Nanobody mutations against an Amphi-Trp domain-containing protein

The target is an Amphi-Trp domain-containing protein from Halobacteria.

Target sequence: MVEDRTTDGKRIAQLLSSEVSSREDSGLDGLEVVNADADVEPSADGELAYEIAFREDGDETTDGDDGDAVLAEVYVHDERVRVEFRERVDAAADAAEEVGLRVRPKAVRPPRTLVFVEDGAEVKRATDVFVAVL

Starting nanobody sequence: QVQLVESGGALVQPGGSLRLSCAASGRTSSIFAMRWYRQAPGKEREWVAYIDFLLKFTLYEDSVKGRFTISRDDARNTVYLQMNSLKPEDTAVYYCAADAFYRYERVTYWGQGTQVTVSS

Predicted structure:
């Protein structure tokens, strides 16, 4: 499923979404894809395609469904995906370096970690970063 | 619960075409993706095609790209696999699977399979 060598950013994001949503690893069962934009068009600056959030366990209260903690935002560029971690930012940076993905800090408050997925073959490594930060 | 029923399997000549159907019933609104798998005699089950309901895209295993097309009929809760330019290597039992999520877990449902035989 993830052996595609595409450098099309939208396609890479689609591959990543399928890994996060369909992979049977126990860690990824706690994540879900939310706020998905099926019509997103890539751009040089990156456009938000979807978010990856921690799945809430059965609770509908104020800290549940609306406020599901967003772990990362996934942006599509013409020739790559940028994963912007909002949570677990140090762990994401360490895991991404460990698996050989390009990583950069984003100097904002609070800080964010940017992980780049530059072809379809890197999707499995990106999925491993998600497993590692849980 | 979700039930999946495959249909459309048949004996066809090489180069022929066939369309498989996978009809979903039950709690189908929770389904976010559907997949086709196949299993030839003596081989492990292999993935064939994927359709995503969230981002509305499709994926294909390399050996079927350009020959097979997965599609969805939302009105009928049915997913299809159009198979063109069939080869003897495509002979297998074809299974439909659906991924659904509930508030606290992801569940995958499977159909019983439909036999496709490609022989001269």
């Amino acid at each position: 499923m993830v052996e595609d060598r595409t450098t099309d950013g939208k396609r890479i994001a689609q591959l990543l979404s399928s890994e996060v949503s369909s992979r049977e690893d126990s860690g990824l069962d706690g994540l879900e894809v939310v706020n998905a934009d099926a019509d997103v068009e890539p751009s040089a600056d990156g456009e938000l395609a979807y978010e990856i959030a921690f799945r809430e366990d059965g609770d509908e209260t104020t800290d549940g469904d609306d406020g599901d903690a967003v772990l990362a935002e996934v942006y599509v560029h013409d020739e790559r995906v940028r994963v912007e971690f909002r949570e677990r930012v140090d762990a994401a940076a360490d895991a991404a370096e460990e698996v050989g993905l390009r990583v950069r800090p984003k100097a904002v408050r609070p800080p964010r970690t940017l992980v780049f997925v530059e072809d379809g073959a890197e999707v499995k490594r990106a999925t491993d970063v998600f497993v590692a930060v849980l | 619960q979700v039930q999946l029923v495959e249909s459309g399997g048949a004996l066809v000549q090489p180069g022929g075409s066939l369309r498989l159907s996978c009809a979903a019933s039950g709690r189908t609104s929770s389904i976010f993706a559907m997949r086709w798998y196949r299993q030839a005699p003596g081989k492990e089950r292999e993935w064939v095609a994927y359709i995503d309901f969230l981002l509305k895209f499709t994926l294909y295993e390399d050996s079927v790209k350009g020959r097979f097309t997965i599609s969805r009929d939302d009105a009928r809760n049915t997913v299809y696999l159009q198979m063109n330019s069939l080869k003897p290597e495509d002979t297998a039992v074809y299974y439909c699977a659906a991924d659904a999520f509930y508030r606290y877990e992801r569940v995958t449902y499977w159909g019983q399979g439909t036999q496709v035989t490609v022989s001269s």

Every structure and outcome here comes from computed prediction, with nothing measured in an assay.

1. The binder's Phe32, in CDR1, rests against target Ser21, while its Tyr102, in CDR3, has no steady partner. If the starting design, the first baseline, acquires Phe32 to Tyr and Tyr102 to Phe, which way does predicted binding move? Sharply downward, so the baseline stays. No reliable bound arrangement emerges. An added hydroxyl may fit poorly beside Ser21, but the trial cannot separate the two mutations.

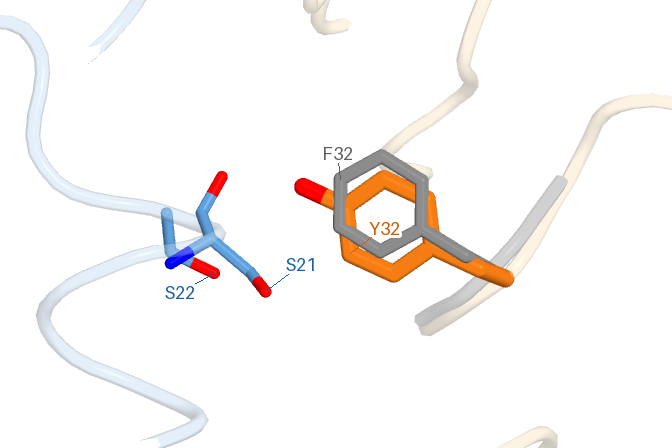
Phe32 to Tyr, overlaid on the baseline pose near target Ser21 and Ser22, with the old side chain gray, the new one orange and target residues blue. Dashes in these pictures mark polar contacts in a single prediction; the text goes by what most predictions agree on, which may be fewer bonds.

2. Tyr104, in the binder's CDR3, only grazes target Arg55 and Asp57. What happens to binding with Tyr104 to Gly? It is predicted to get much weaker, and the baseline is unchanged. The variant cannot be placed on the target with confidence. Such faint contacts hardly explain the loss, though glycine may make this version of the loop too flexible.

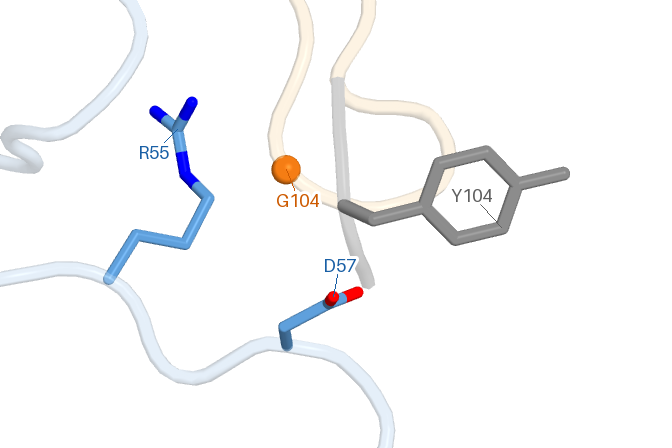
Tyr104 to Gly, overlaid on the baseline pose near target Arg55 and Asp57.

3. The binder's Tyr50, in CDR2, lies against target Met1 and Ser18, and its Arg103, in CDR3, brushes target Arg55. True or false: Tyr50 to Thr with Arg103 to Glu changes binding very little? False; predicted binding deteriorates greatly, and neither mutation is kept. The modelled complex is uncertain. Either the smaller side chain at 50 or the reversed charge at 103 could be responsible.

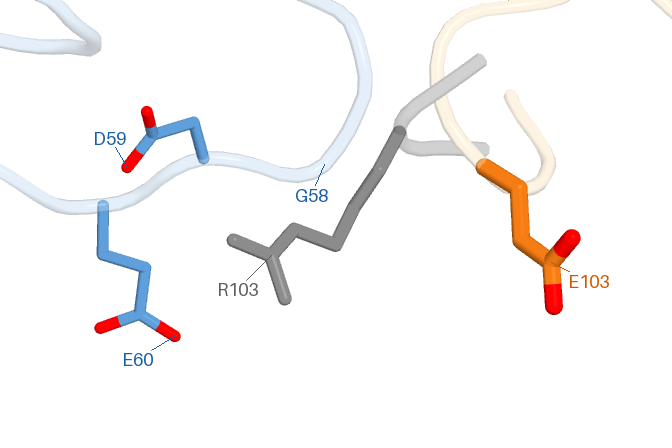
Arg103 to Glu, overlaid on the baseline pose near target Gly58, Asp59 and Glu60.

4. In CDR2, the binder's Tyr50 meets target Met1 and Ser18, and its Asp52 just reaches target Ser17. For the variant with Tyr50 to Phe and Asp52 to Gly, what is the direction of any change? Downward: computed binding falls steeply, and the baseline stands. No dependable pose is found. Losing the hydroxyl or loosening CDR2 with glycine might each be costly.

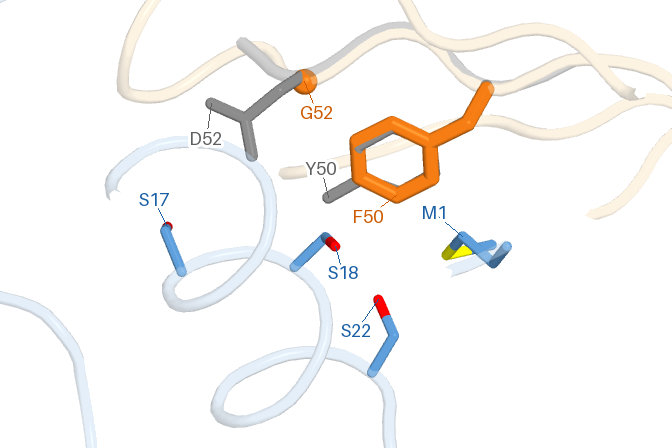
Tyr50 to Phe and Asp52 to Gly, overlaid on the baseline pose near target Met1, Ser17, Ser18 and Ser22.

5. In CDR3, the binder's Tyr104 lightly contacts target Arg55 and Asp57, and its Glu105 skims that same arginine. If the baseline acquires Tyr104 to Gly and Glu105 to Arg, which way does predicted binding move? Upward, and this variant becomes the baseline. Arg105 forms a salt bridge with target Asp29, while Gly104 grazes target Gly30 and Arg55. The binder's Phe101 also settles against target Leu31, and its Arg106 gains a backbone-to-backbone hydrogen bond with Asp29. Since Gly104 alone does badly in trial 2, the gain probably depends on Arg105, whose positive charge suits the acidic Asp29.

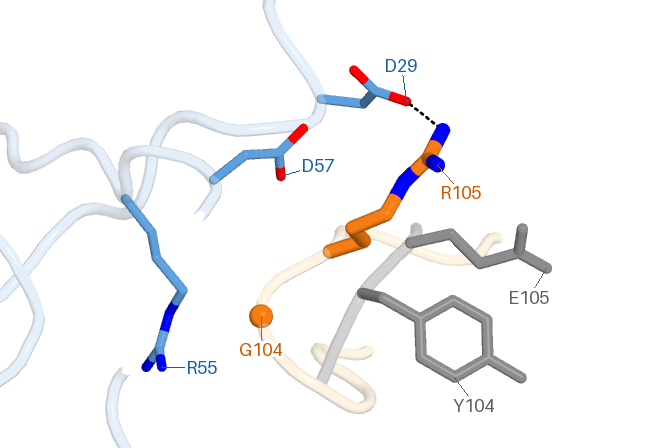
Tyr104 to Gly and Glu105 to Arg, with target Asp29, Arg55 and Asp57.

6. The binder's Thr58, in CDR2, makes a backbone hydrogen bond to target Arg11. What happens to binding with Thr58 to Arg? It gets far weaker in the prediction, so threonine stays. There is no trustworthy pose, and a backbone bond does not itself explain a side-chain preference. Threonine may support the local backbone shape, or Arg11 may repel another positive charge.

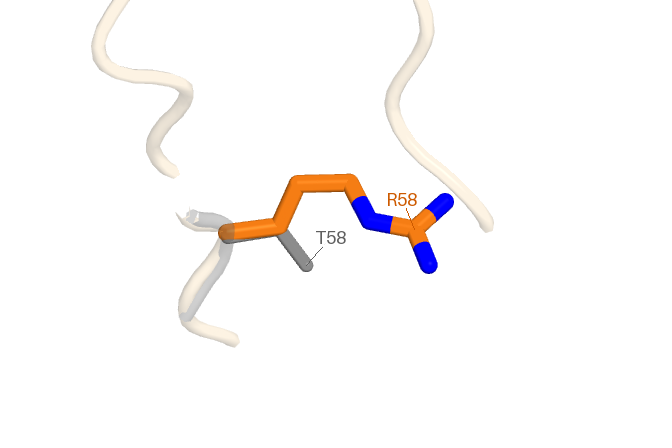
Thr58 to Arg, overlaid on the baseline pose, with no target residue close enough to be drawn.

7. The binder's Leu55, in CDR2, nestles against target Ala36 and Tyr50, while its Tyr102 has no consistent contact. True or false: Leu55 to Phe with Tyr102 to Gly changes binding very little? False; modelled binding deteriorates severely, and both are dropped. The binder's placement becomes uncertain. A ring at 55 may be too bulky, or another glycine may unsettle CDR3.

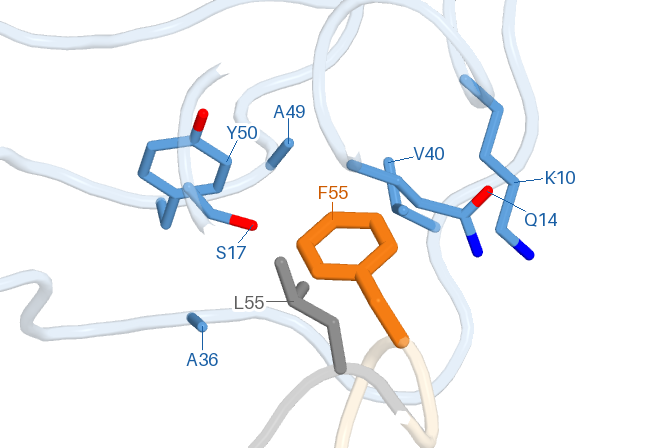
Leu55 to Phe, with target Lys10, Gln14, Ser17, Ala36, Val40, Ala49 and Tyr50.

8. The binder's Phe101, in CDR3, leans on target Leu31 and Glu32. For the Phe101 to Asn variant, what is the direction of any change? Upward: predicted binding improves, and Asn101 joins the baseline. It hydrogen-bonds to target Glu32 and Arg55. An amide can both donate and accept hydrogen bonds, which likely suits these oppositely charged neighbours better than a nonpolar ring does.

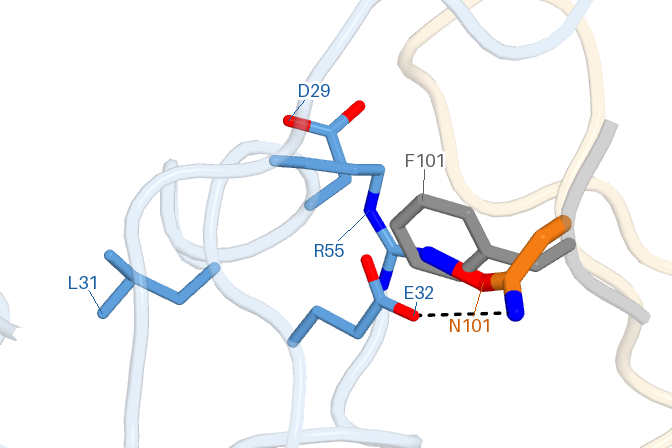
Phe101 to Asn, with target Asp29, Leu31, Glu32 and Arg55.

9. The binder's Tyr50 still sits against target Met1 and Ser18. If the baseline acquires Tyr50 to Ala, which way does predicted binding move? A long way downward, so tyrosine remains. No convincing complex is modelled. This single mutation shows that the position matters, probably because alanine's methyl group leaves empty much of the space the ring fills.

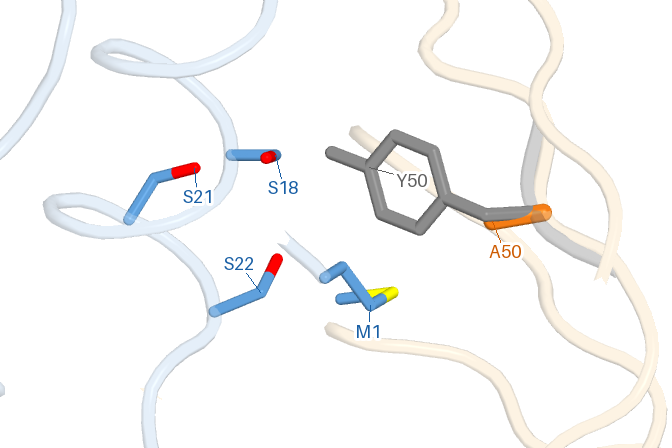
Tyr50 to Ala, overlaid on the baseline pose near target Met1, Ser18, Ser21 and Ser22.

10. Starting from the same contacts with target Met1 and Ser18, what happens to binding if the binder takes Tyr50 to Leu? It is predicted to be roughly unchanged, and the baseline keeps tyrosine. Leu50 only brushes target Ser18 and Ser22. The binder's Arg35 gains a hydrogen bond to the Ser22 backbone, while its Asp99 loses a bond to Ser22 and its Arg106 stops packing against target Ser21 and Ser22. These shifts may offset each other, and leucine seems to supply enough bulk without a ring.

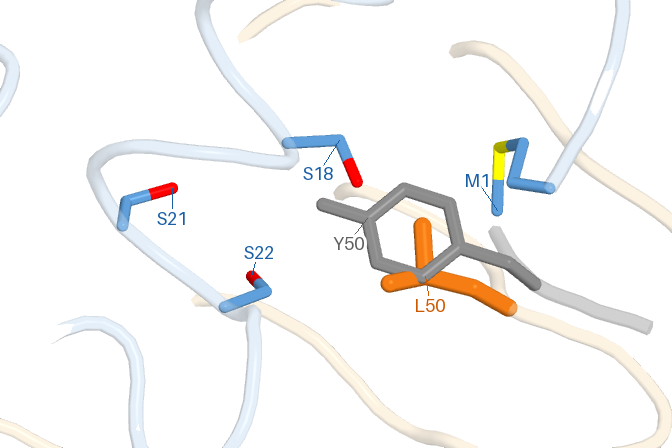
Tyr50 to Leu, with target Met1, Ser18, Ser21 and Ser22.

11. The binder's Arg106, in CDR3, hydrogen-bonds to the backbone of target Ser21 and Arg23, lies against Ser21, Ser22 and Asp29, and shares a backbone hydrogen bond with Asp29. True or false: Arg106 to Ser changes binding very little? False; computed binding deteriorates sharply, and the mutation is discarded. No pose is reliable. Serine, short and uncharged, probably cannot span these partners.

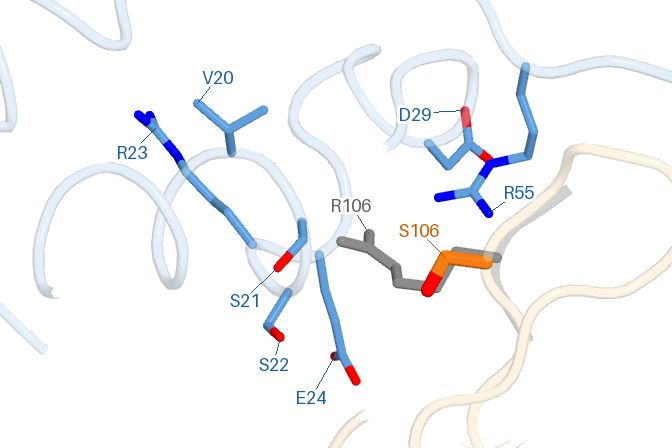
Arg106 to Ser, overlaid on the baseline pose near target Val20, Ser21, Ser22, Arg23, Glu24, Asp29 and Arg55.

12. The binder's Arg103 now forms a salt bridge with target Asp59, and its Arg106 engages target Ser21, Ser22, Arg23 and Asp29. For the variant with Arg103 to Asn and Arg106 to Lys, what is the direction of any change? Upward: predicted binding improves, and both enter the baseline. Asn103 has no stable partner, while Lys106 hydrogen-bonds to the Ser21 backbone and forms a salt bridge with Asp29. Lysine's compact charged tip may fit better here, though this trial alone cannot divide the credit.

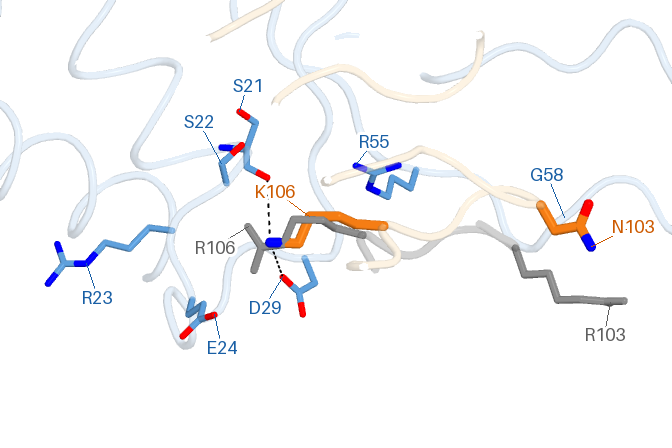
Arg106 to Lys and Arg103 to Asn, with target Ser21 through Glu24, Asp29, Arg55 and Gly58.

13. In CDR3, the binder's Asp99 hydrogen-bonds to target Ser22, and its Lys106 links target Ser21 and Asp29. If the baseline acquires Asp99 to Leu and Lys106 to Arg, which way does predicted binding move? Probably nowhere; it stays about flat, and the baseline holds. Leu99 rests on Ser22. Arg106 bonds to the target backbone at Ser21, Arg23 and Asp29, lies against Asp29 and forms a salt bridge with Glu24, while the binder's Arg105 regains its bridge to Asp29. Packing may be able to replace the hydrogen bond at 99, at least alongside Arg106.

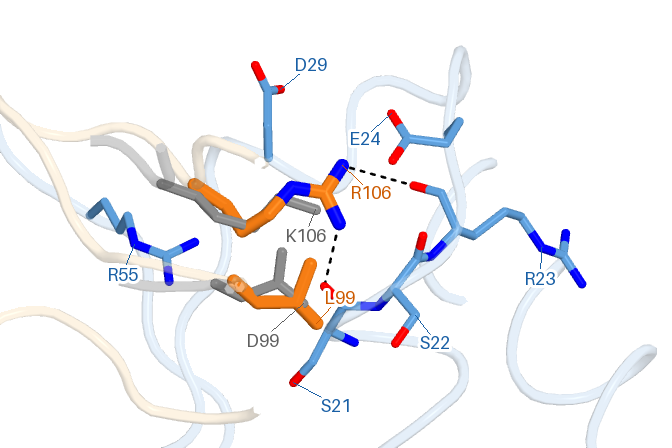
Lys106 to Arg and Asp99 to Leu, with target Ser21 through Glu24, Asp29 and Arg55.

14. The binder's Lys106 bonds to the backbone of target Ser21 and pairs with target Asp29. What happens to binding with Lys106 to Arg alone? It is predicted to weaken, so lysine stays. Arg106 keeps the salt bridge, lies against target Ser22 and hydrogen-bonds to the backbone of Ser21, Ser22 and Arg23. These richer contacts do not explain the decline, but the result suggests that lysine contributes to the gain in trial 12.

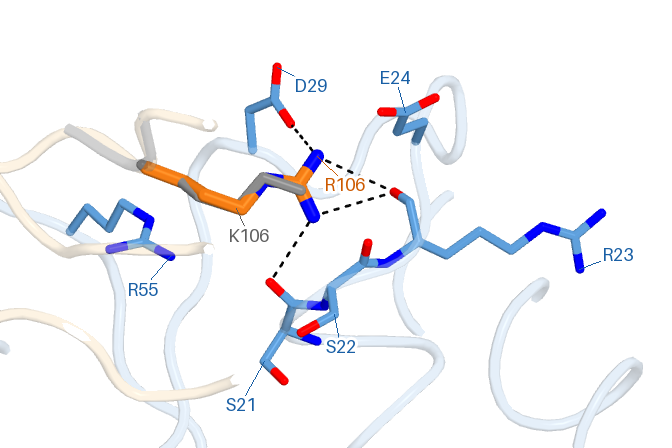
Lys106 to Arg, with target Ser21 through Glu24, Asp29 and Arg55.

15. In CDR2, the binder's Asp52 grazes target Ser17, and its Phe57 lies on Gln14 and Ser18 of a target helix. True or false: Asp52 to Glu with Phe57 to His changes binding very little? False; predicted binding deteriorates greatly, and neither is adopted. The bound arrangement is unclear. The more polar histidine may cover the helix poorly, or the longer glutamate may crowd it.

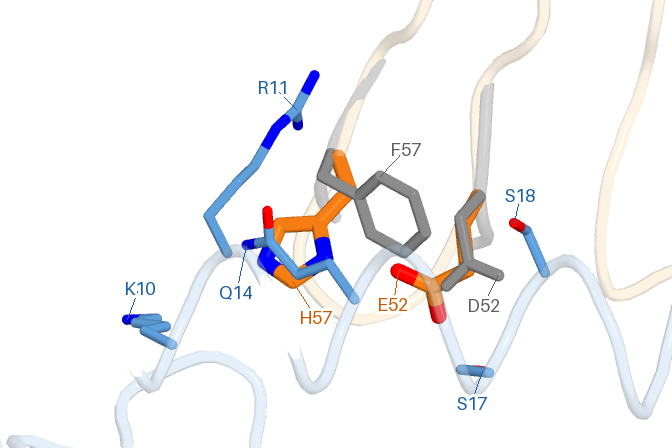
Phe57 to His and Asp52 to Glu, overlaid on the baseline pose near target Lys10, Arg11, Gln14, Ser17 and Ser18.

16. The binder's Asn101 hydrogen-bonds to target Glu32 and Arg55. For the Asn101 to Phe variant, what is the direction of any change? Downward: modelled binding is far weaker, and asparagine is retained. Phe101 merely rests against Glu32. The binder's Lys106 also trades its links to target Ser21 and Asp29 for bonds to the backbone of Val20, Leu28 and Leu31. As trial 8 suggests, this site seems to favor a polar side chain, which may also help position the loop.

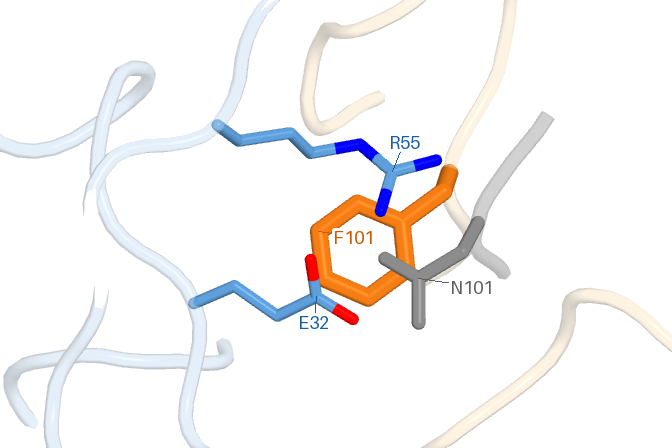
Asn101 to Phe, with target Glu32 and Arg55.

17. The binder's Leu55 contacts target Ala36 and Tyr50, and its Asp99 hydrogen-bonds to target Ser22. If the baseline acquires Leu55 to Phe and Asp99 to Arg, which way does predicted binding move? Steeply downward, so both are left out. Phe55 spreads over target Ala13, Gln14, Ala36, Asp37, Ala38, Val40, Ala49 and Tyr50. Arg99 lies against target Ser22 and Glu24, bonding to the former's backbone and forming a salt bridge with the latter. The binder's Asp62 meets target Met1, but its Lys106 loses the Asp29 bridge and bonds to the backbone of target Val20 and Leu28. Either larger side chain may displace the binder despite the added contacts.

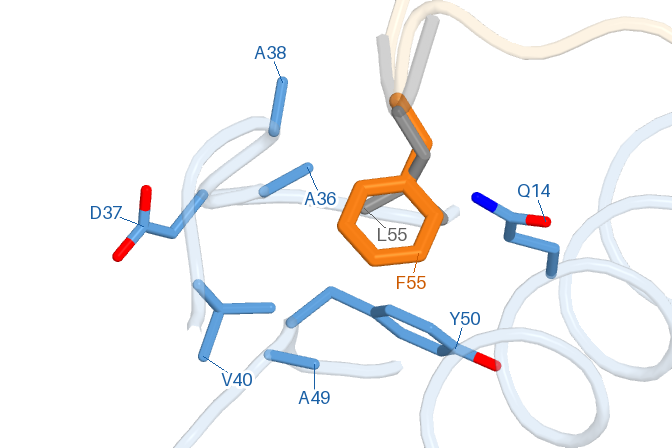
Leu55 to Phe, with target Gln14, Ala36, Asp37, Ala38, Val40, Ala49 and Tyr50.

The best design is the baseline set in trial 12, predicted to bind far better than the start and modelled with a confident interface. It carries Phe101 to Asn, Arg103 to Asn, Tyr104 to Gly, Glu105 to Arg and Arg106 to Lys, all in CDR3.

Final sequence: QVQLVESGGALVQPGGSLRLSCAASGRTSSIFAMRWYRQAPGKEREWVAYIDFLLKFTLYEDSVKGRFTISRDDARNTVYLQMNSLKPEDTAVYYCAADANYNGRKVTYWGQGTQVTVSS

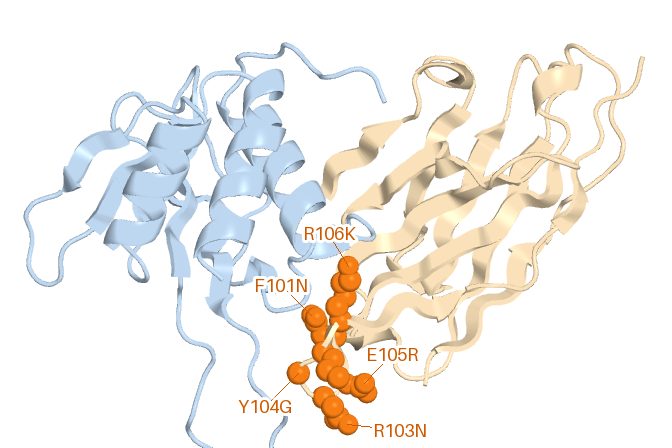
The whole final complex, with the target pale blue, the binder pale orange and side chains that differ from the start as orange spheres.

Against this target, the predictions favor a polar CDR3 with well-placed positive charge: Asn101 to bond with target Glu32 and Arg55, and Lys106 to link target Ser21 and Asp29. They favor Arg105 together with Gly104, although its salt bridge is absent from the final model. The binder's Asp99 bonds to target Ser22, and its Arg35, Tyr37 and Arg45, none of them varied, offer charged and polar partners to target Glu24.

The predictions also favor keeping the largely hydrophobic surface in and around CDR2. Binder position 50 needs bulk, from tyrosine or leucine. The binder's Phe32, Phe57 and Leu59 cover the target's helical Gln14, Leu15, Ser18 and Ser21, while its Leu54, Leu55 and Lys56 meet target Val33, Ala36, Ala38 and Tyr50, and its Thr58 bonds to target Arg11.

The predictions disfavor Ala50, Arg58, Phe101 and Ser106 in the binder, along with Gly104 on its own and, less strongly, a lone return to Arg106. Phe55 is suspect, though it appears only in paired mutations. Extra contacts alone are no guarantee of better predicted binding.